The binder covers a surface of a DUF655 domain-containing protein where helices meet loops, mixing exposed leucines with positively charged arginines. Every structure and outcome here is computed, and none is measured.

The target sequence: METVLFLSQHHLRSSDSMQPRGHSSPADEAGPLEGETHARVLDHQSSGLIQAITENGMYLIRMRASVDGATHAAGTLIELGTVNVLGTVRHRDLSAFSQSCLHEVVKSILSDNPEVCLSFYNRAGNLTLKMHAFQLLEGIGKSKALSMVEIRGRVGWETIASLDEACQIDAADLLANRLCQEIADPHMTPNLLDLLIRA

The starting minibinder: SRRRRDVRLALFIAGSYSANIPDDATREDLERMLEAAEENLEQSERELAEFEEEGSLTDDEREQFEELLEQKREFIEEIRERMQ

This is the structural model for those sequences.
């Protein structure tokens, strides 16, 4: 019996756009930031440069705000139409301050958009004979994963709060930590960013 | 696009749990594998039914899903034969 359908990451990642996003017009070719309307600030520097993470795809971006305004605190939601988006950046290009707050900001995105967490926790299953997808989460071993599957049953959870209480975890925190690891290291597999966030 | 996420995740999970049974598996190992495999199959069958009711699957996705479910059924039969 052929036992494995290999899920190819090449098929899920079309990234042929090489153009900076901040200077693209609506008539330009579609890129990874198409469909993004909001971002959350990571670091608003005194120069007017802002490092941020997009709400829908969790892409790291650089943008410039109007010089008249006050600086925005980390976590602030900004409508992208009100700023000049300069393009995407890599995790290694983030300031130390941005890197230090990335986890809490990603957790806030998950908390404000609970369907992502609920999809993962309600649908996660075994990846191999010895590994359940819950074990991708740091701190969740095989025994805890099996306990969580048993608690989930056939019904699952309708809210993150009920999931957290039933399993005695911080579900958004655990998933945010994994997603931040993937943002920092895009070669991690399986890639939950691609499966859950970046359709 | 939320529903596309659910379909993509379901297909990934359905295709991930299939491997040869280890030669050194104990009966306790086989019982745990059987329970896990049956639970995963039952979940995947519910998801397929849900997606079909909603019209959320393309023809290719439905065929892919059904092939993966059949592979899971065959795997379960192998476990049961090994436990005899």
């Amino acid at each position: 019996m052929e036992t494995v359908l290999f899920l190819s990451q090449h098929h899920l990642r079309s990234s042929d756009s090489m153009q900076p996003r901040g200077h693209s017009s609506p008539a330009d070719e579609a890129g990874p930031l198409e469909g993004e309307t909001h971002a959350r600030v990571l670091d608003h520097q005194s120069s007017g440069l802002i490092q941020a993470i997009t709400e829908n795809g969790m892409y790291l971006i650089r943008m410039r705000a109007s010089v008249d305004g006050a600086t925005h605190a980390a976590g602030t939601l900004i409508e992208l139409g009100t700023v000049n988006v300069l393009g995407t950046v890599r995790h290694r290009d983030l300031s130390a301050f941005s890197q230090s707050c990335l986890h809490e900001v990603v957790k806030s995105i998950l908390s404000d958009n609970p369907e992502v967490c609920l999809s993962f926790y309600n649908r996660a299953g075994n990846l191999t004979l010895k590994m359940h997808a819950f074990q991708l989460l740091e701190g969740i071993g095989k025994s805890k994963a099996l306990s969580m599957v048993e608690i989930r049953g056939r019904v699952g959870w309708e809210t993150i709060a009920s999931l957290d209480e039933a399993c005695q975890i911080d579900a958004a925190d655990l998933l945010a930590n994994r997603l931040c690891q993937e943002i920092a290291d895009p070669h991690m597999t399986p890639n939950l960013l691609d499966l859950l966030i970046r359709a | 696009s939320r529903r596309r996420r659910d379909v993509r995740l379901a297909l990934f999970i359905a295709g991930s749990y299939s491997a040869n049974i280890p030669d050194d598996a104990t009966r306790e190992d086989l019982e745990r594998m059987l329970e896990a495999a049956e639970e995963n199959l039952e979940q995947s069958e519910r998801e397929l039914a849900e997606f079909e009711e909603e019209g959320s699957l393309t023809d290719d996705e439905r065929e892919q899903f059904e092939e993966l479910l059949e592979q899971k059924r065959e795997f379960i039969e192998e476990i049961r034969e090994r436990m005899q």

The binder has 84 residues, so higher numbers always belong to the target. The binder's first helix touches Ser119, Leu195 and Leu196, the following loop meets Asn126 to Leu129, and its first two helices surround Arg123. Each mutant faces the reference, the best design so far.

Problem: Is the mutant with p.Leu9Ile, p.Phe12Met, p.Gly15Val and p.Glu42Arg predicted to be the better binder?

Solution: No, it is predicted far worse, with no reliable placement. In the reference, binder Leu9 touches Arg123, Phe12 rests against Leu127, Pro190 and Leu195, and Glu42 pairs with Arg154. Losing the ring or reversing the charge could hurt, but neither is isolated.

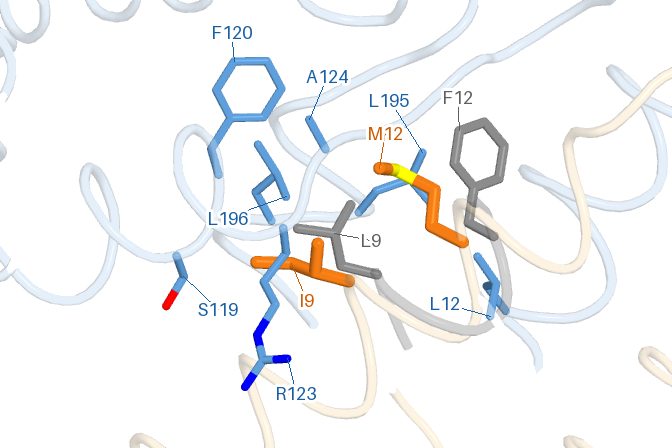
Replacements p.Phe12Met and p.Leu9Ile, old side chains gray and new orange, with target Arg123, Leu195 and Leu196 in blue. The close-ups each come from a single predicted structure, whose polar contacts are dashed; the discussion ignores those that don't recur across predictions.

Problem: Should we expect p.Asp6Lys to improve on the reference?

Solution: No, it is modelled as a far poorer binder. Binder Asp6 hydrogen-bonds to Ser119 and forms a salt bridge with Arg123. Lysine probably repels that arginine, and no dependable complex emerges.

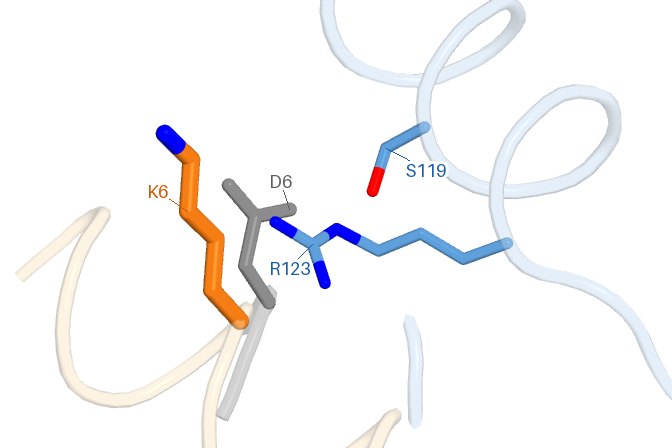
Replacement p.Asp6Lys with target Ser119 and Arg123.

Problem: Would the mutant with p.Arg2Ser, p.Ser18Lys, p.Ala36Val and p.Glu47Arg bind the target better or worse than the reference?

Solution: Far worse, by prediction, and the placement becomes uncertain. In the reference, binder Arg2 touches Glu115 and Glu47 pairs with Arg123. Facing that arginine with another is one plausible cause among four changes.

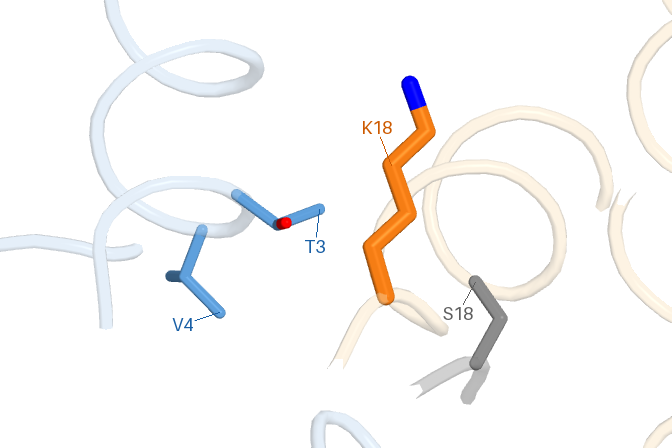
Replacement p.Ser18Lys with target Thr3 and Val4.

Problem: Are p.Tyr17His and p.Gln71Gly predicted to give the better binder?

Solution: No, predicted worse. Binder His17 keeps tyrosine's contacts with Asn126 and Leu129 but loses Thr128, although Leu9 gains Leu196. The smaller ring may cover less of the loop, or glycine, away from the interface, may loosen the binder's third helix.

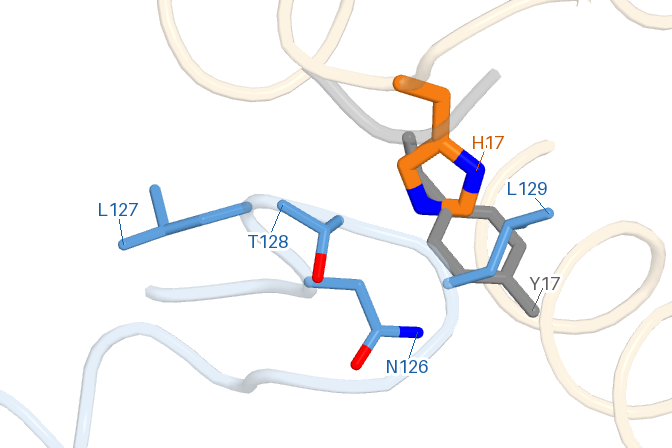
Replacement p.Tyr17His with target Asn126 through Leu129.

Problem: Is the version with p.Arg8Tyr and p.Glu78Tyr expected to beat the reference?

Solution: No, its computed binding is far poorer, with no trustworthy pose. Binder Arg8 hydrogen-bonds to the backbone of Asp194 and Leu195, which tyrosine probably cannot reproduce. Binder Glu78 has no steady target contact, though its replacement could also matter.

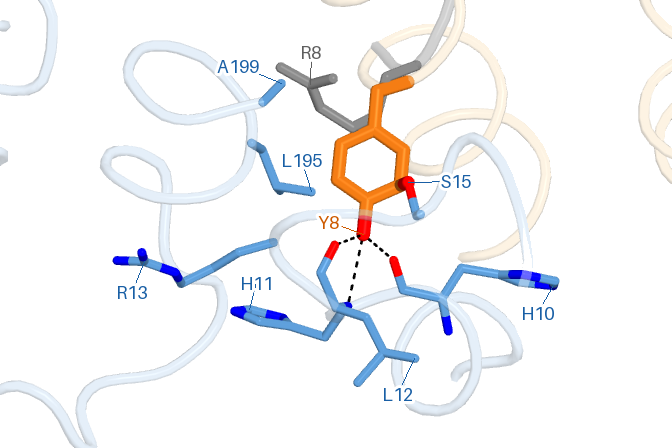
Replacement p.Arg8Tyr with target Leu195 and Ala199.

Problem: Would a mutant with p.Arg5Trp, p.Leu9Asn, p.Arg46Glu and p.Phe51Pro bind better or worse?

Solution: Far worse in the prediction, which cannot place it securely. In the reference, binder Arg5 bonds to the Leu196 backbone, while Leu9 and Phe51 lean on Arg123. Disturbing these, and putting proline in a helix, may outweigh any relief of repulsion between binder Arg46 and target Arg154.

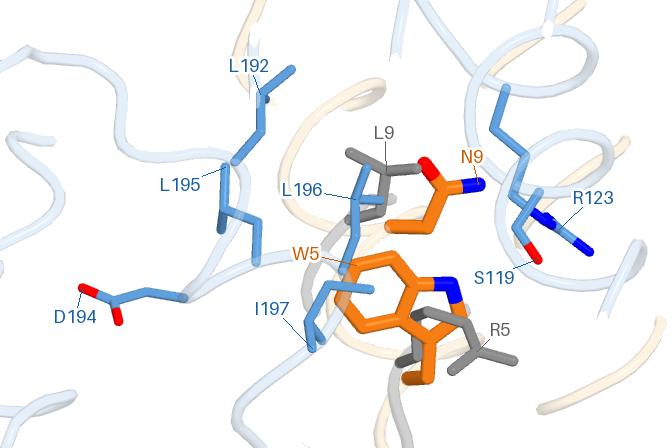
Replacements p.Arg5Trp and p.Leu9Asn laid onto the earlier pose, with target Arg123 and Leu196.

Problem: Is the p.Asn20Glu and p.Phe75Leu mutant predicted to be the better binder?

Solution: Yes, predicted better, and both replacements enter the reference. Neither position, in the binder's loop and third helix respectively, touches the target steadily before or after. Binder Arg3 no longer sits near the like-charged Arg123, but direct contacts do not explain the gain.

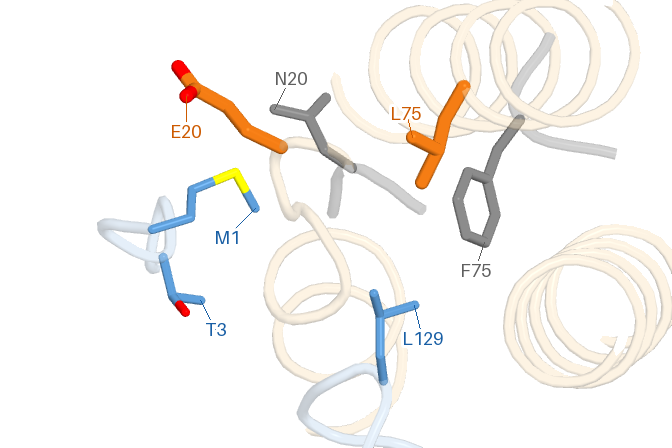
Replacements p.Phe75Leu and p.Asn20Glu with target Met1, Thr3 and Leu129.

Problem: Should p.Ile13Thr give a better binder than the reference?

Solution: No, a far poorer one is predicted, without a convincing pose. Binder Ile13, in the first helix, lies against Gly125. Glycine leaves the backbone exposed, and the smaller, polar threonine probably covers it less well.

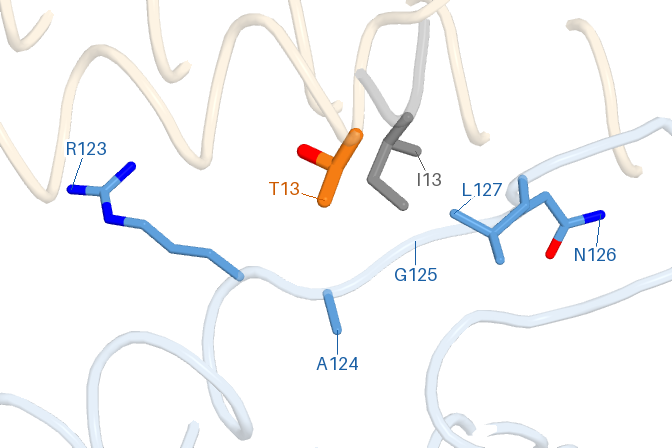
Replacement p.Ile13Thr with target Ala124, Gly125 and Asn126.

Problem: Would p.Arg8Lys with p.Glu61Ser bind better or worse?

Solution: Far worse, as modelled. Binder Lys8 still touches Leu195 and Ala199 but lacks arginine's hydrogen bond to the Leu195 backbone. Binder Arg5 also leaves Val116 and Ser119, though Glu42 regains its salt bridge with Arg154. Charge alone seems insufficient at position 8, but position 61, off the interface, changes too.

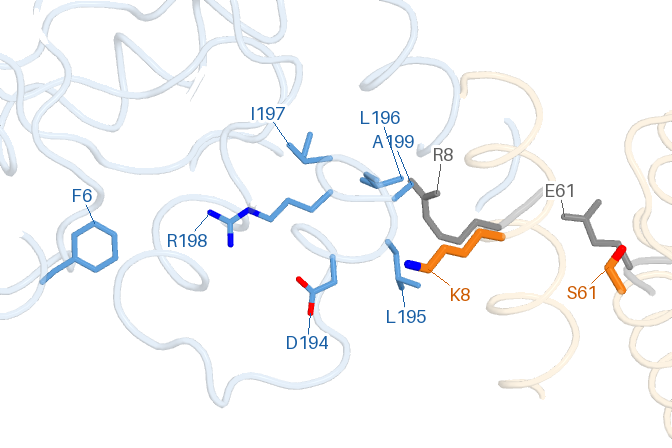
Replacements p.Arg8Lys and p.Glu61Ser with target Asp194, Leu195 and Ala199.

Problem: Are p.Arg2Ala, p.Leu9Phe, p.Gln43Asp and p.Gln64Met predicted to improve binding?

Solution: No, predicted worse. Binder Phe9 adds contacts with Phe120 and Ala124, but the pose shifts. Position 2 loses its salt bridge with Glu115, and positions 43 and 8 lose hydrogen bonds to the backbone of Arg123 and Leu195. Extra packing apparently fails to compensate.

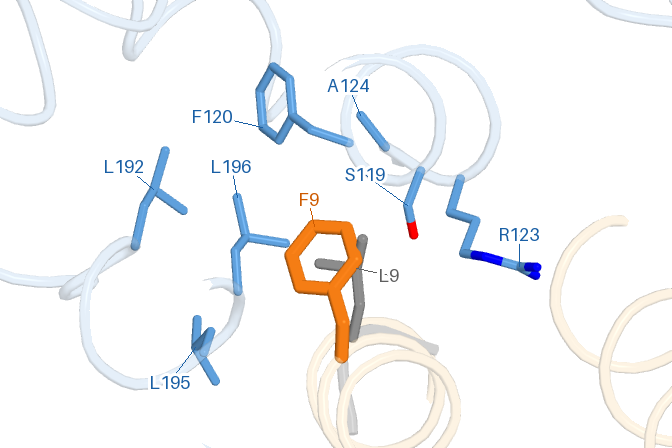
Replacement p.Leu9Phe with target Phe120, Arg123 and Ala124.

Problem: Is the version with p.Leu9Ile alone expected to be a better binder?

Solution: Yes, it is computed to bind better and becomes the reference. Binder Ile9 keeps leucine's contacts with Arg123 and Leu196 and adds Ser119 and Leu195. Branching nearer the backbone seems to fit the space between these target helices without extra bulk.

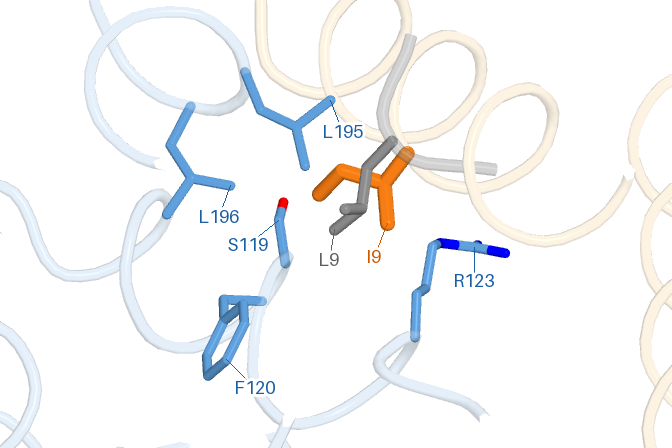
Replacement p.Leu9Ile with target Ser119, Arg123, Leu195 and Leu196.

Problem: Would p.Arg2Glu, p.Asp6Leu, p.Met33Leu and p.Glu47Pro strengthen or weaken binding?

Solution: Predicted binding is far weaker, and the placement unresolved. The binder acids at 6 and 47 that pair with Arg123 both disappear, while position 2, which touches Glu115, turns negative. Proline may also disrupt the second helix, so no single cause stands out.

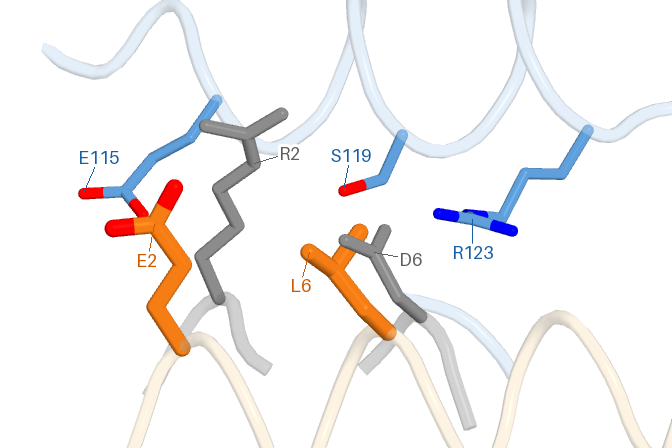
Replacements p.Asp6Leu and p.Arg2Glu laid onto the earlier pose, with target Glu115, Ser119 and Arg123.

Problem: Is the mutant with p.Leu11Ser, p.Phe12Arg, p.Tyr17Lys and p.Gln43Arg predicted to bind better?

Solution: No, predicted far worse, with no credible pose. In the reference, binder Phe12 covers a hydrophobic patch, Tyr17 meets Thr128 and Leu129, and Gln43 bonds to the Arg123 backbone. Positive charges probably suit these nonpolar or already positive surroundings poorly.

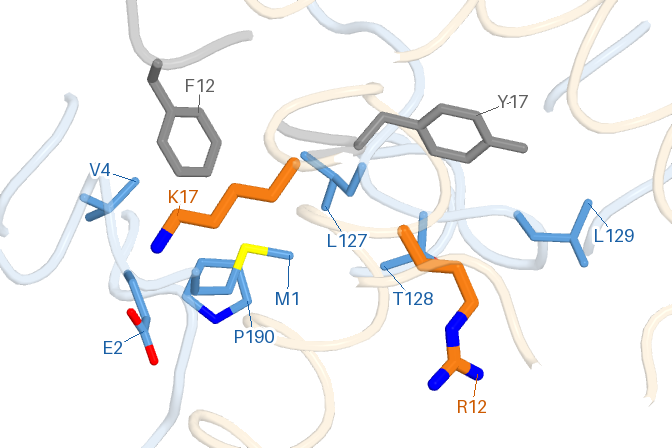
Replacements p.Phe12Arg and p.Tyr17Lys laid onto the earlier pose, with target Leu127, Leu129 and Pro190.

Problem: Should p.Ile9Leu, p.Gly15Thr, p.Glu20Asn and p.Glu50Ala improve on the reference?

Solution: No, modelled binding is far poorer and the pose doubtful. Two retained replacements are undone, and binder Ala50 cannot form glutamate's salt bridge with Arg123. These losses may add up.

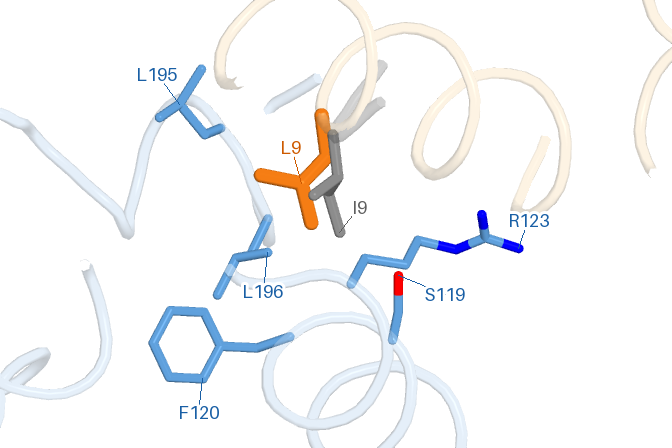
Replacement p.Ile9Leu with target Ser119, Arg123 and Leu195.

Problem: Would the mutant with p.Phe12Tyr, p.Ile13Thr, p.Tyr17Phe and p.Glu47Lys hold the target more or less tightly than the reference?

Solution: Far less tightly, by computation, with no assured placement. Threonine at binder position 13, by Gly125, is already predicted to be harmful alone, and Lys47 may repel Arg123. The two aromatic swaps cannot be judged separately.

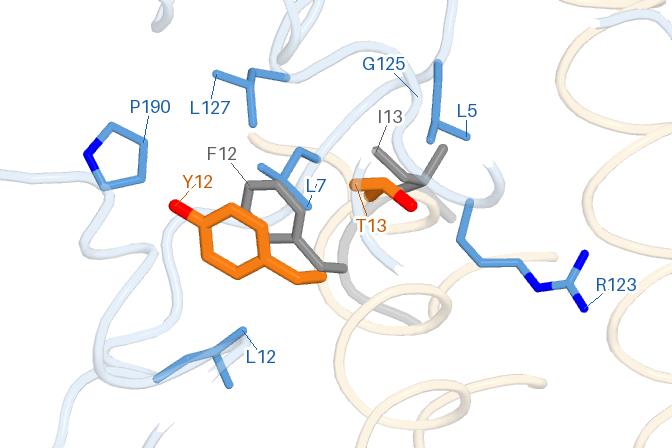
Replacements p.Phe12Tyr and p.Ile13Thr with target Gly125, Leu127 and Pro190.

Problem: Are p.Gly15Thr, p.Ala36Val, p.Glu47Phe and p.Leu68Ala predicted to give the better binder?

Solution: Yes, predicted better, and all four are kept. In the binder's second helix, Ala36 only grazes Asn126, whereas valine sits against Asn126 and Leu129. Phe47 trades a salt bridge for packing against Arg123, a favorable partner for aromatic rings. Positions 15 and 68 make no steady target contact. Elsewhere, binder Ser16 leaves Leu127, Ser18 gains a backbone hydrogen bond with it, Ala19 reaches Leu129, and Gln43 bonds to the Ala124 backbone. A closer fit to the target loop may explain the gain, but the credit belongs to the set.

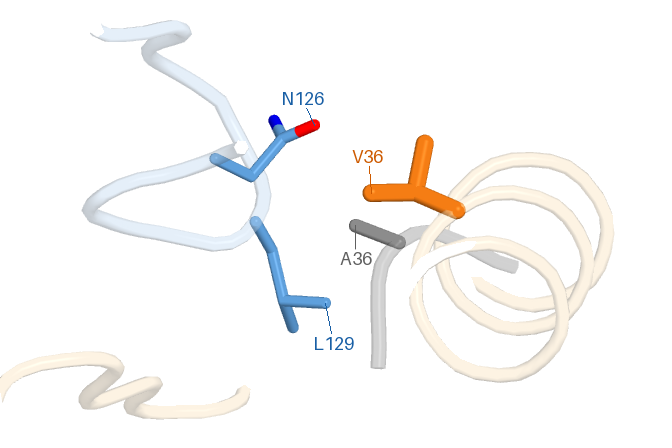
Replacement p.Ala36Val with target Asn126 and Leu129.

This mutant is the overall best, predicted to bind far better than the start, with a confidently modelled interface. It carries p.Leu9Ile, p.Gly15Thr, p.Asn20Glu, p.Ala36Val, p.Glu47Phe, p.Leu68Ala and p.Phe75Leu.

Its sequence: SRRRRDVRIALFIATSYSAEIPDDATREDLERMLEVAEENLEQSERFLAEFEEEGSLTDDEREQFEEALEQKRELIEEIRERMQ

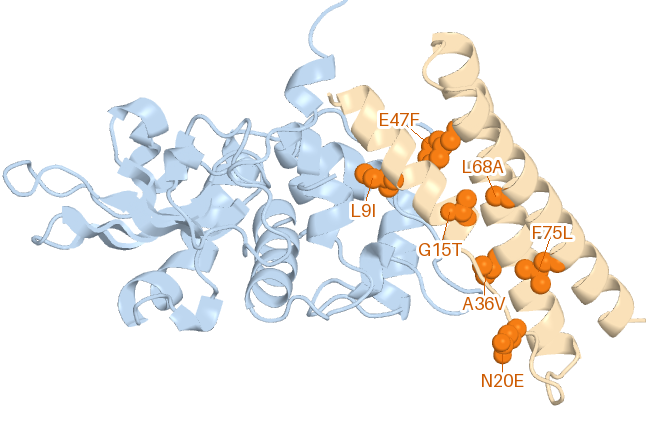
The whole final complex, target pale blue and binder pale orange, with side chains that differ from the start as orange spheres.

What does this target want from a binder? Single replacements give the clearest lessons: the predictions favor aspartate at 6 for Ser119 and Arg123, isoleucine at 9 between the target helices, and isoleucine at 13 over Gly125. Combined replacements suggest, less firmly, arginines at 5 and 8 for backbone hydrogen bonds, phenylalanine at 12 on the hydrophobic patch, and tyrosine at 17 and valine at 36 along the target loop. Around Arg123, they favor glutamine at 43, glutamate at 50 and phenylalanine at 51, with either glutamate or phenylalanine at 47. The predictions argue against new positive charges facing Arg123 or Arg154, polar side chains at hydrophobic contacts, and proline within the binder's helices.